A minibinder against a DUF192 domain protein

An arginine stood out on one strand of the target, its charge met by binder glutamates in an otherwise largely hydrophobic stretch. The target was a DUF192 domain-containing protein from a Deltaproteobacteria bacterium, and the binder was a 67-residue minibinder. All structures and binding effects here were computed, so experiments might show something different.

Target sequence: MRRVSIVNRTTSRTIFENAAMTEGFSERLTGLMFRNKPLEFDALVIDKCDSIHTFFMRFAIDAIFLNKEGRIIRIVKNIKPFRIILPISNACYVIECESRETTEQNFHTGDTIEFCTR

Starting binder: PLAAAHFSWKEAGMSRAEIVRYLGVPEGEGDEVELTPRQMELYEELLEIARERYQRRQAAKAAEEAQ

Computed backbone of the complex, before any changes:
Amino acid sequence: MRRVSIVNRTTSRTIFENAAMTEGFSERLTGLMFRNKPLEFDALVIDKCDSIHTFFMRFAIDAIFLNKEGRIIRIVKNIKPFRIILPISNACYVIECESRETTEQNFHTGDTIEFCTR
Amino acid sequence: PLAAAHFSWKEAGMSRAEIVRYLGVPEGEGDEVELTPRQMELYEELLEIARERYQRRQAAKAAEEAQ
Repeated sequence: MRRVSIVNRTTSRTIFENAAMTEGFSERLTGLMFRNKPLEFDALVIDKCDSIHTFFMRFAIDAIFLNKEGRIIRIVKNIKPFRIILPISNACYVIECESRETTEQNFHTGDTIEFCTR
Repeated sequence: PLAAAHFSWKEAGMSRAEIVRYLGVPEGEGDEVELTPRQMELYEELLEIARERYQRRQAAKAAEEAQ
């Protein structure tokens, strides 16, 4: 995985300074499975993805779905372990992070997100 | 075991309606679904089907680009 910053270009704010981004098929398969807190990165970005599951997760997550242009098209909060999220139409990226109260303050549907290489 | 399938179901040629039908889950409650143990078994089967479709579709694209 490579490291990126997650920037909300609509609000001009860096939301996560130390996120990890998947680069291969096996990393996309694993996601945040079996991981304990604290994580070594603030969020996980999964490319080429329109659906997720939380099987074998050990904490609840928030998932932010982006289209191919990096625009937020769906936000699903407080996803408990052992759930699936059915494919989201036009989704191409997913940002997964530990569930937190600030997600709705940091991400709004329609915002444009940029991934900046570190 | 249960491989996480964080991949594009669209790229695999698998629609949301097909997934809902295969699993036998209630329609229309939103995007998030809690699965019964039986439905989890079905989901694992569906993931394998989708993975194989995805691989076949990628191979077909590569063959067409070579022409």

That arginine was target R83. The binder's second strand paired with the target's backbone beside it, while the binder's first strand and the following loop ran past target D50 and H53. Each candidate was made from the parent sequence, meaning the best design so far, and replaced it only by ranking higher.

The first candidate carried Y43→K, in the binder's second helix, where the tyrosine lay against target H53, F55 and I84. The model said this greatly weakened the interface. No reliable pose emerged, probably because a flexible, charged lysine was a poor substitute for a ring on this mostly nonpolar patch.

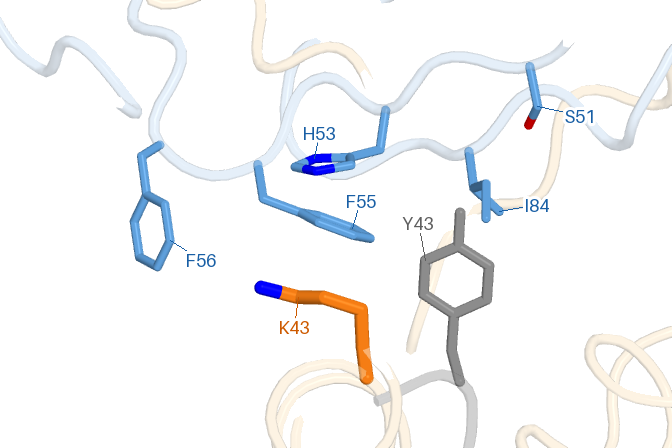
Y43→K near target H53, F55 and I84, with the old side chain gray, the new one orange and target residues blue. Throughout, dashed lines are the polar contacts of just the one model drawn; the text follows the consensus of the predictions, so the two can differ.

Next came L2→P, A4→F and K10→E. The leucine had grazed target M33, while the alanine and lysine backbones hydrogen-bonded to target H53 and D50, respectively. Predicted affinity rose, and this became the parent sequence. Binder F4 kept its backbone bond and reached target F56, P2 made no lasting contact, and E10 sat near the like-charged target D50. The added aromatic surface may have helped, but no edit was tested alone.

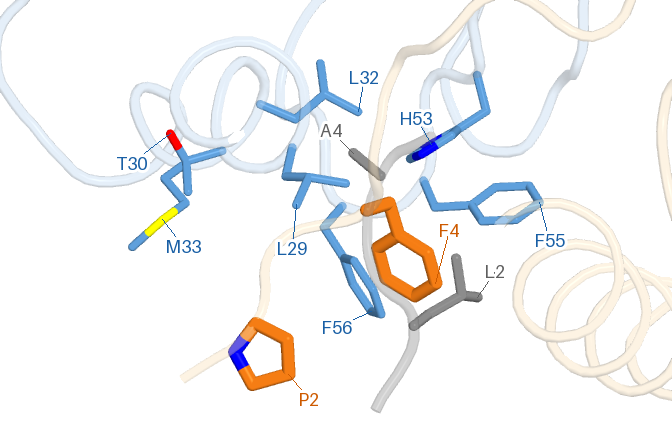
A4→F and L2→P with target M33, H53 and F56.

F4→L then replaced the ring lying against target H53 and F56. What this did to modelled binding was essentially nothing, and the parent sequence kept F4. The leucine met target I46 instead, and binder L35 gained a backbone bond to target F82, perhaps offsetting contacts lost in the first loop.

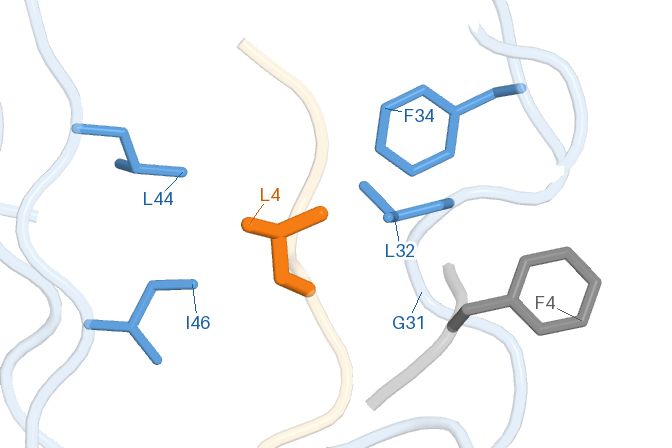
F4→L near target L32 and I46, with the old binder laid onto the new pose.

H6→Y, D31→T and E34→W came together. The histidine had touched target I46, C49 and I52, and the two acids had formed salt bridges with target R74 and R83, respectively. The predicted change in binding was a large decrease. The tyrosine added contact with target H53, but both salt bridges disappeared, which plausibly outweighed it.

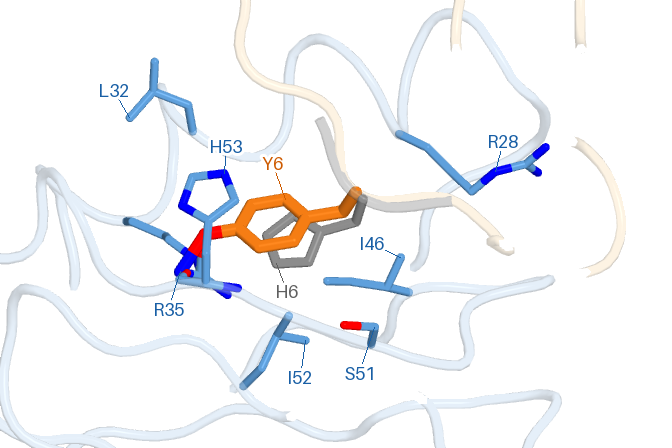
H6→Y among target R28, I46, I52 and H53.

W9→F and Y43→L shrank two aromatics, the first resting on target D50, S51 and P87, the second on target H53, F55 and I84. The model reported a weaker interface. Phenylalanine lacked the tryptophan's hydrogen bond to target S51, and leucine no longer reached target F55. Either loss could have mattered.

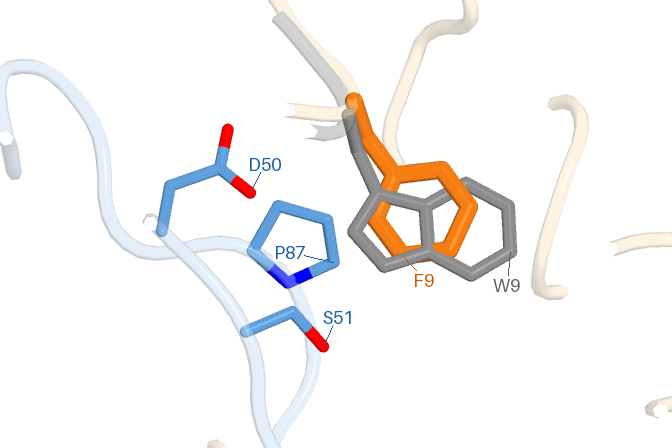
W9→F beside target D50, S51 and P87.

H6→N changed the histidine beside target I46, C49 and I52, and V20→L a first-helix valine touching target L86. Predicted affinity climbed above that of the parent sequence, and both edits were carried forward. The asparagine bonded to the backbone of target D47, the leucine stayed on target L86, and binder L35 gained a backbone bond to target F82. A better polar fit or fuller hydrophobic cover could have been responsible.

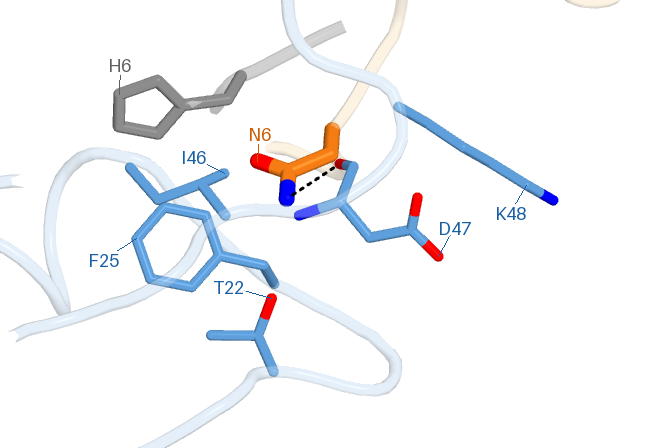
H6→N near target T22, D47 and K48, with the old binder laid onto the new pose.

Another candidate combined W9→K, E10→L and D31→W. The tryptophan had covered target D50 and P87, the glutamate had bonded to target D50 and N90, and the aspartate had paired with target R74. What these edits did to computed binding was reduce it sharply. The pose shifted, and although the new tryptophan lay across target R74, L86 and I88, the salt bridge and the glutamate's hydrogen bonds were gone. Bulk apparently could not replace them.

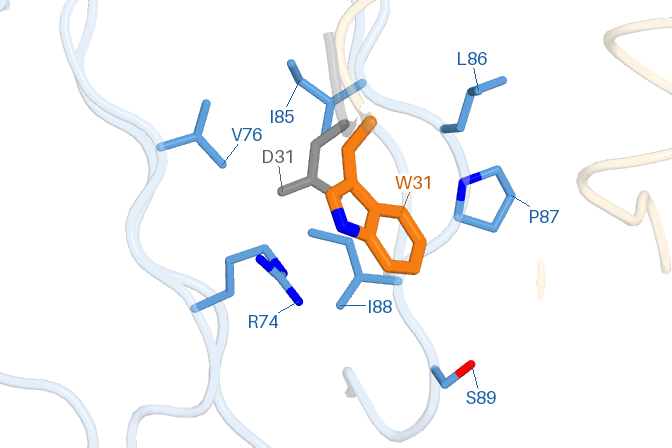
D31→W with target R74, L86 and I88.

L47→Q altered a second-helix leucine that only brushed target E27. The predicted change in binding was an increase, and the edit joined the parent sequence. The glutamine itself merely skimmed target H53, but binder A5 now met target F25, and binder N6 hydrogen-bonded to target S26. The benefit seemed indirect, since the glutamine's own contacts did not explain it.

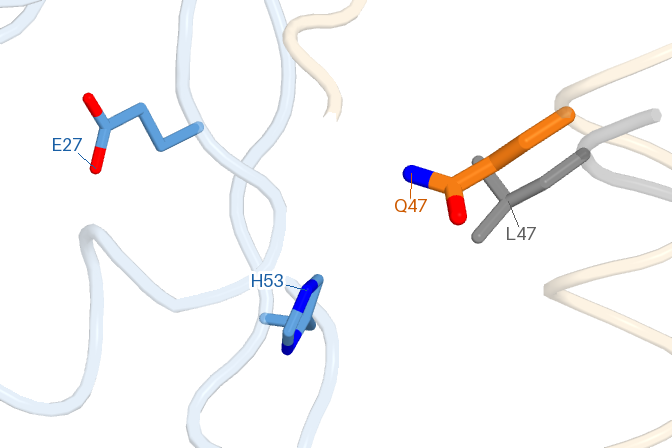
L47→Q with target E27 and H53.

P2→Y, V33→F and Y54→W enlarged two residues that hardly reached the target and a strand valine that sat against target I84 and L86. According to the model, the interface became much weaker. In a shifted pose, the new tyrosine found target H53, the phenylalanine kept only its backbone link to target I84 while still touching L86, and the tryptophan found no stable partner. Binder N6 lost bonds to target T22 and G24, suggesting that the added bulk displaced the loop.

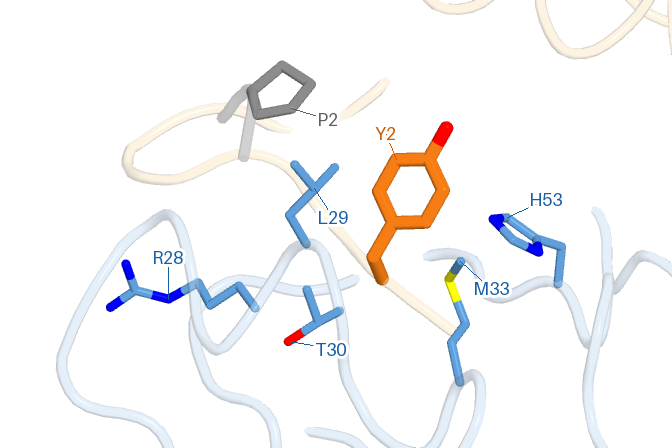
P2→Y near target R28 and H53, with the old binder laid onto the new pose.

W9→Q, E34→W and E44→W replaced, in turn, the ring over target D50 and P87, an acid paired with target R83, and an acid at the fringe of target F55. Predicted affinity sank far below that of the parent sequence. Binder W44 gained target F55 and F56, but the pose moved and position 34 lost its salt bridge. The new aromatic contact probably could not pay for the disruption.

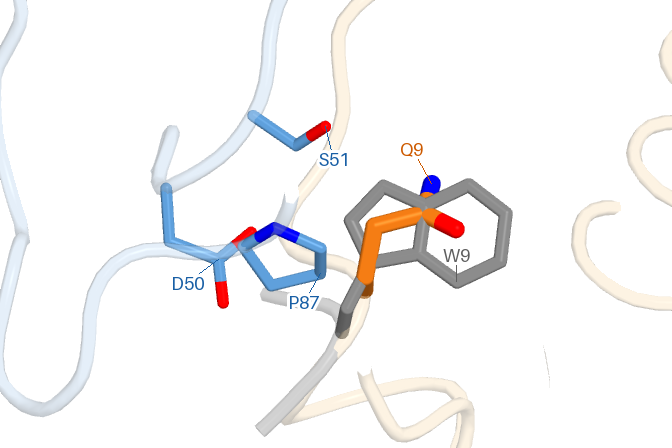
W9→Q beside target D50, S51 and P87.

E32→H, E34→F and L35→I changed both glutamates paired with target R83 and the leucine touching target F55 and I84. Their effect on modelled binding was a steep reduction. The new side chains found nonpolar neighbours, including target V76 and F82, but none bridged to target R83. Leaving that charge unpaired was a likely cost.

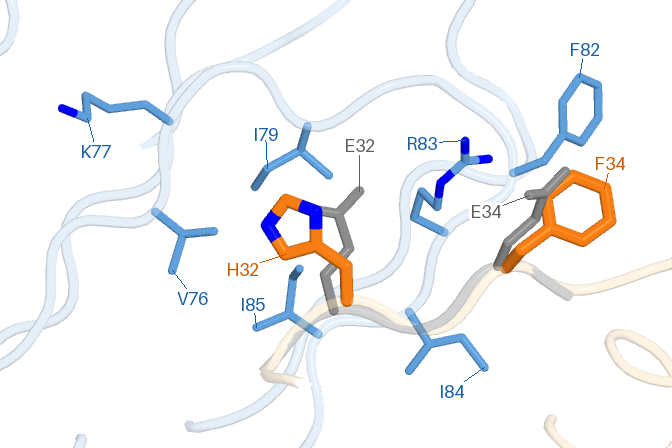
E32→H and E34→F around target V76, F82, R83 and I85.

F4→A, N6→H and E10→D followed. The phenylalanine had paired its backbone with target S26, the asparagine had bonded to target T22, G24, S26 and D47, and the glutamate had reached target N90. The computed change in binding was a large decrease. The alanine lost steady contact, the histidine only grazed target F25 and K48, and the aspartate no longer reached target N90. Loss of the asparagine's network plausibly contributed.

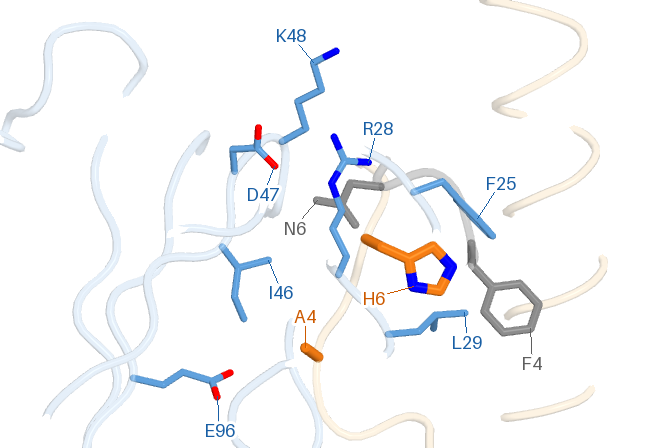
N6→H and F4→A near target F25, R28, D47 and K48.

L20→E put an acid where leucine had met target L86, while E32→L and E34→I made the partners of target R83 nonpolar. The model said these edits severely weakened the interface. All three still touched the target, but the salt bridges vanished and the pose shifted. The chemistry looked mismatched in both places, with charge against a leucine and hydrocarbon against an arginine.

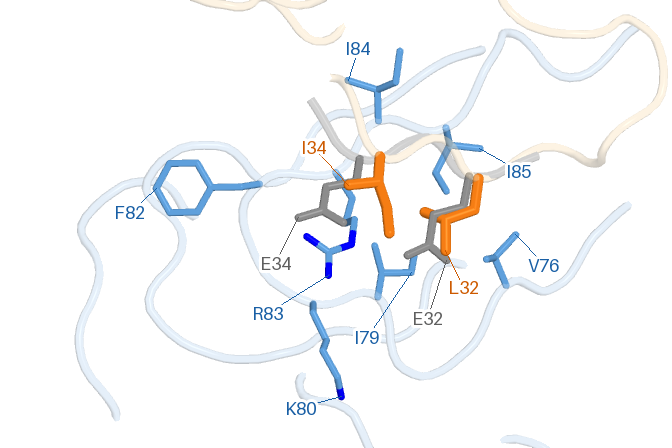
E32→L and E34→I with target I79, R83 and I85.

N6→Q added one methylene to the residue bonded to target T22, G24, S26 and D47. Expected affinity fell below that of the parent sequence. Glutamine retained only the bond to the backbone of target D47, and binder F4 and A5 lost their holds on target S26 and F25. Since the amide was unchanged, side-chain length appeared to matter here.

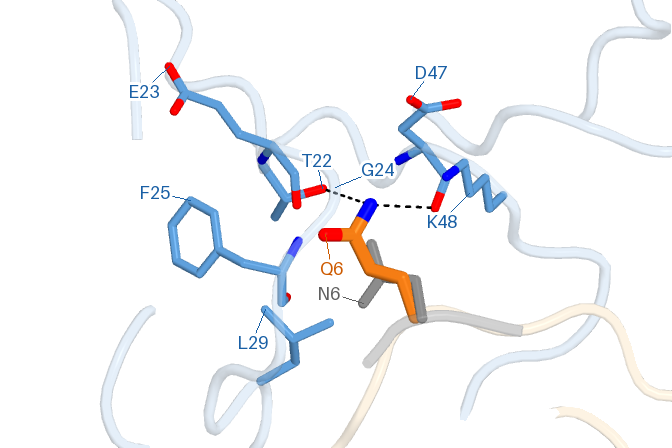
N6→Q among target T22, G24, F25 and D47.

E32→D, L35→W and E44→T altered a partner of target R83, the leucine against target F55 and I84, and an acid that scarcely met target F55. What they did to predicted binding was cut it drastically. The binder could not be placed reliably, so no contacts explained the result, though tryptophan may have crowded the leucine's site.

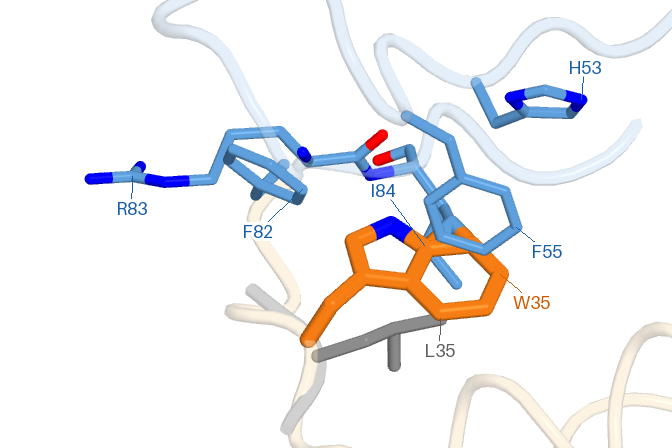
L35→W near target F55, F82 and I84.

S8→D and I19→L changed a serine hydrogen-bonded to target D50 and an isoleucine resting on target P87. The modelled change in binding was a large drop. The leucine preserved its contact, but the aspartate faced the negative charge of target D50, and binder F4 moved from target S26 to H53 and F55. Repulsion may have rearranged the binder's N-terminal segment.

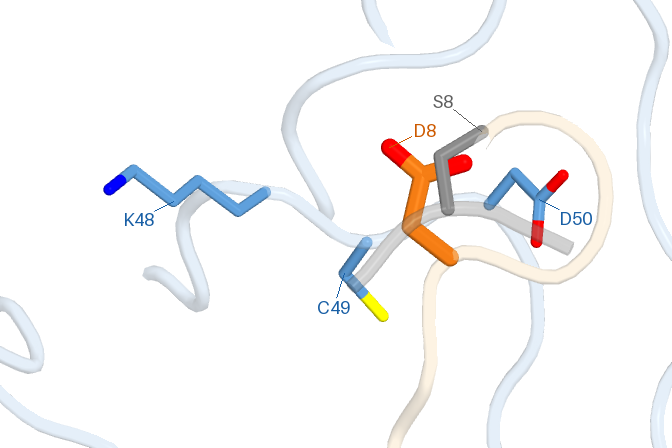
S8→D beside target K48, C49 and D50.

L20→R replaced the leucine against target L86. The model indicated a weaker interface. The arginine still touched that residue, but binder F4 and N6 lost backbone bonds to target S26 and G24. As with the earlier glutamate, a charge here probably suited the hydrophobic neighbour poorly.

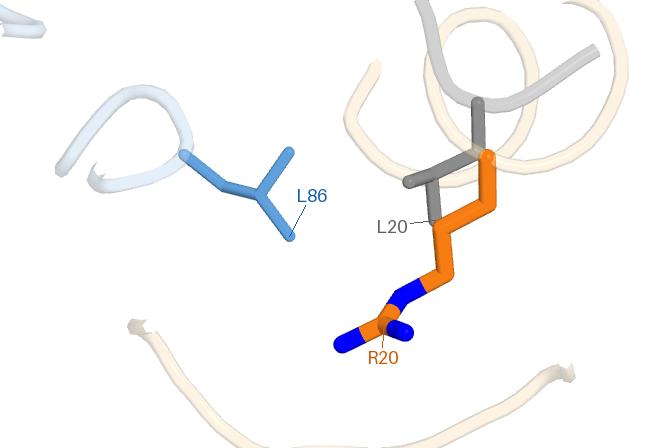
L20→R with target L86.

P2→S and E32→D changed a proline that brushed target E27 and R28 and a glutamate spanning target I79, R83 and I85. Predicted affinity dropped far below that of the parent sequence. The serine made no persistent contact, the aspartate kept the salt bridge but missed target I79, and binder F4 lost its backbone bond to target S26. Shorter reach or a looser N-terminus could have contributed, though the contacts hardly explained so large a fall.

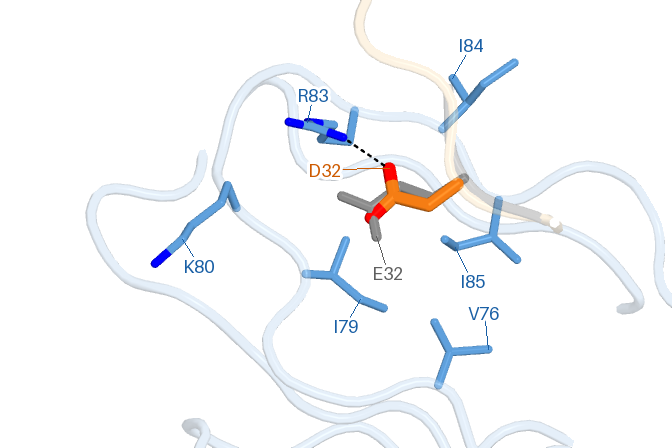
E32→D with target I79, R83 and I85.

The best design overall was the one produced by L47→Q, which also carried L2→P, A4→F, H6→N, K10→E and V20→L. It was predicted to bind far better than the start, with a confidently modelled interface.

Final binder: PPAFANFSWEEAGMSRAEILRYLGVPEGEGDEVELTPRQMELYEELQEIARERYQRRQAAKAAEEAQ

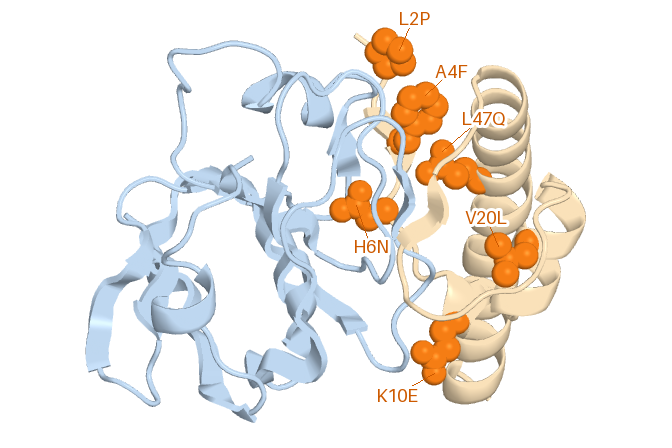
The whole final complex, with the target pale blue, the binder pale orange and side chains that differ from the start as orange spheres.

Taken together, the predictions favored backbone pairing from binder positions 31, 33 and 35 to target L86, I84 and F82, supported by an aspartate at 31 for target R74 and glutamates at 32 and 34 for target R83. They favored hydrophobic cover from binder W9, I19 and L20 over target L86 and P87, and from binder L35, M40 and the Y43 ring around target F55. In the binder's first loop they preferred small, neutral hydrogen-bonding groups, with asparagine at 6 and serine at 8. Binder position 4 accepted phenylalanine or leucine when that swap was tested, and glutamine outranked leucine at 47.

The predictions disfavored charge at binder positions 20 and 43, a longer side chain at 6, an acid at 8 beside target D50, removal of the arginines' acidic partners, and bulky aromatics along the second strand. The evidence was most direct at binder positions 6, 20, 43 and 47, where single edits changed the outcome, while the other preferences rested on combined edits or modelled contacts.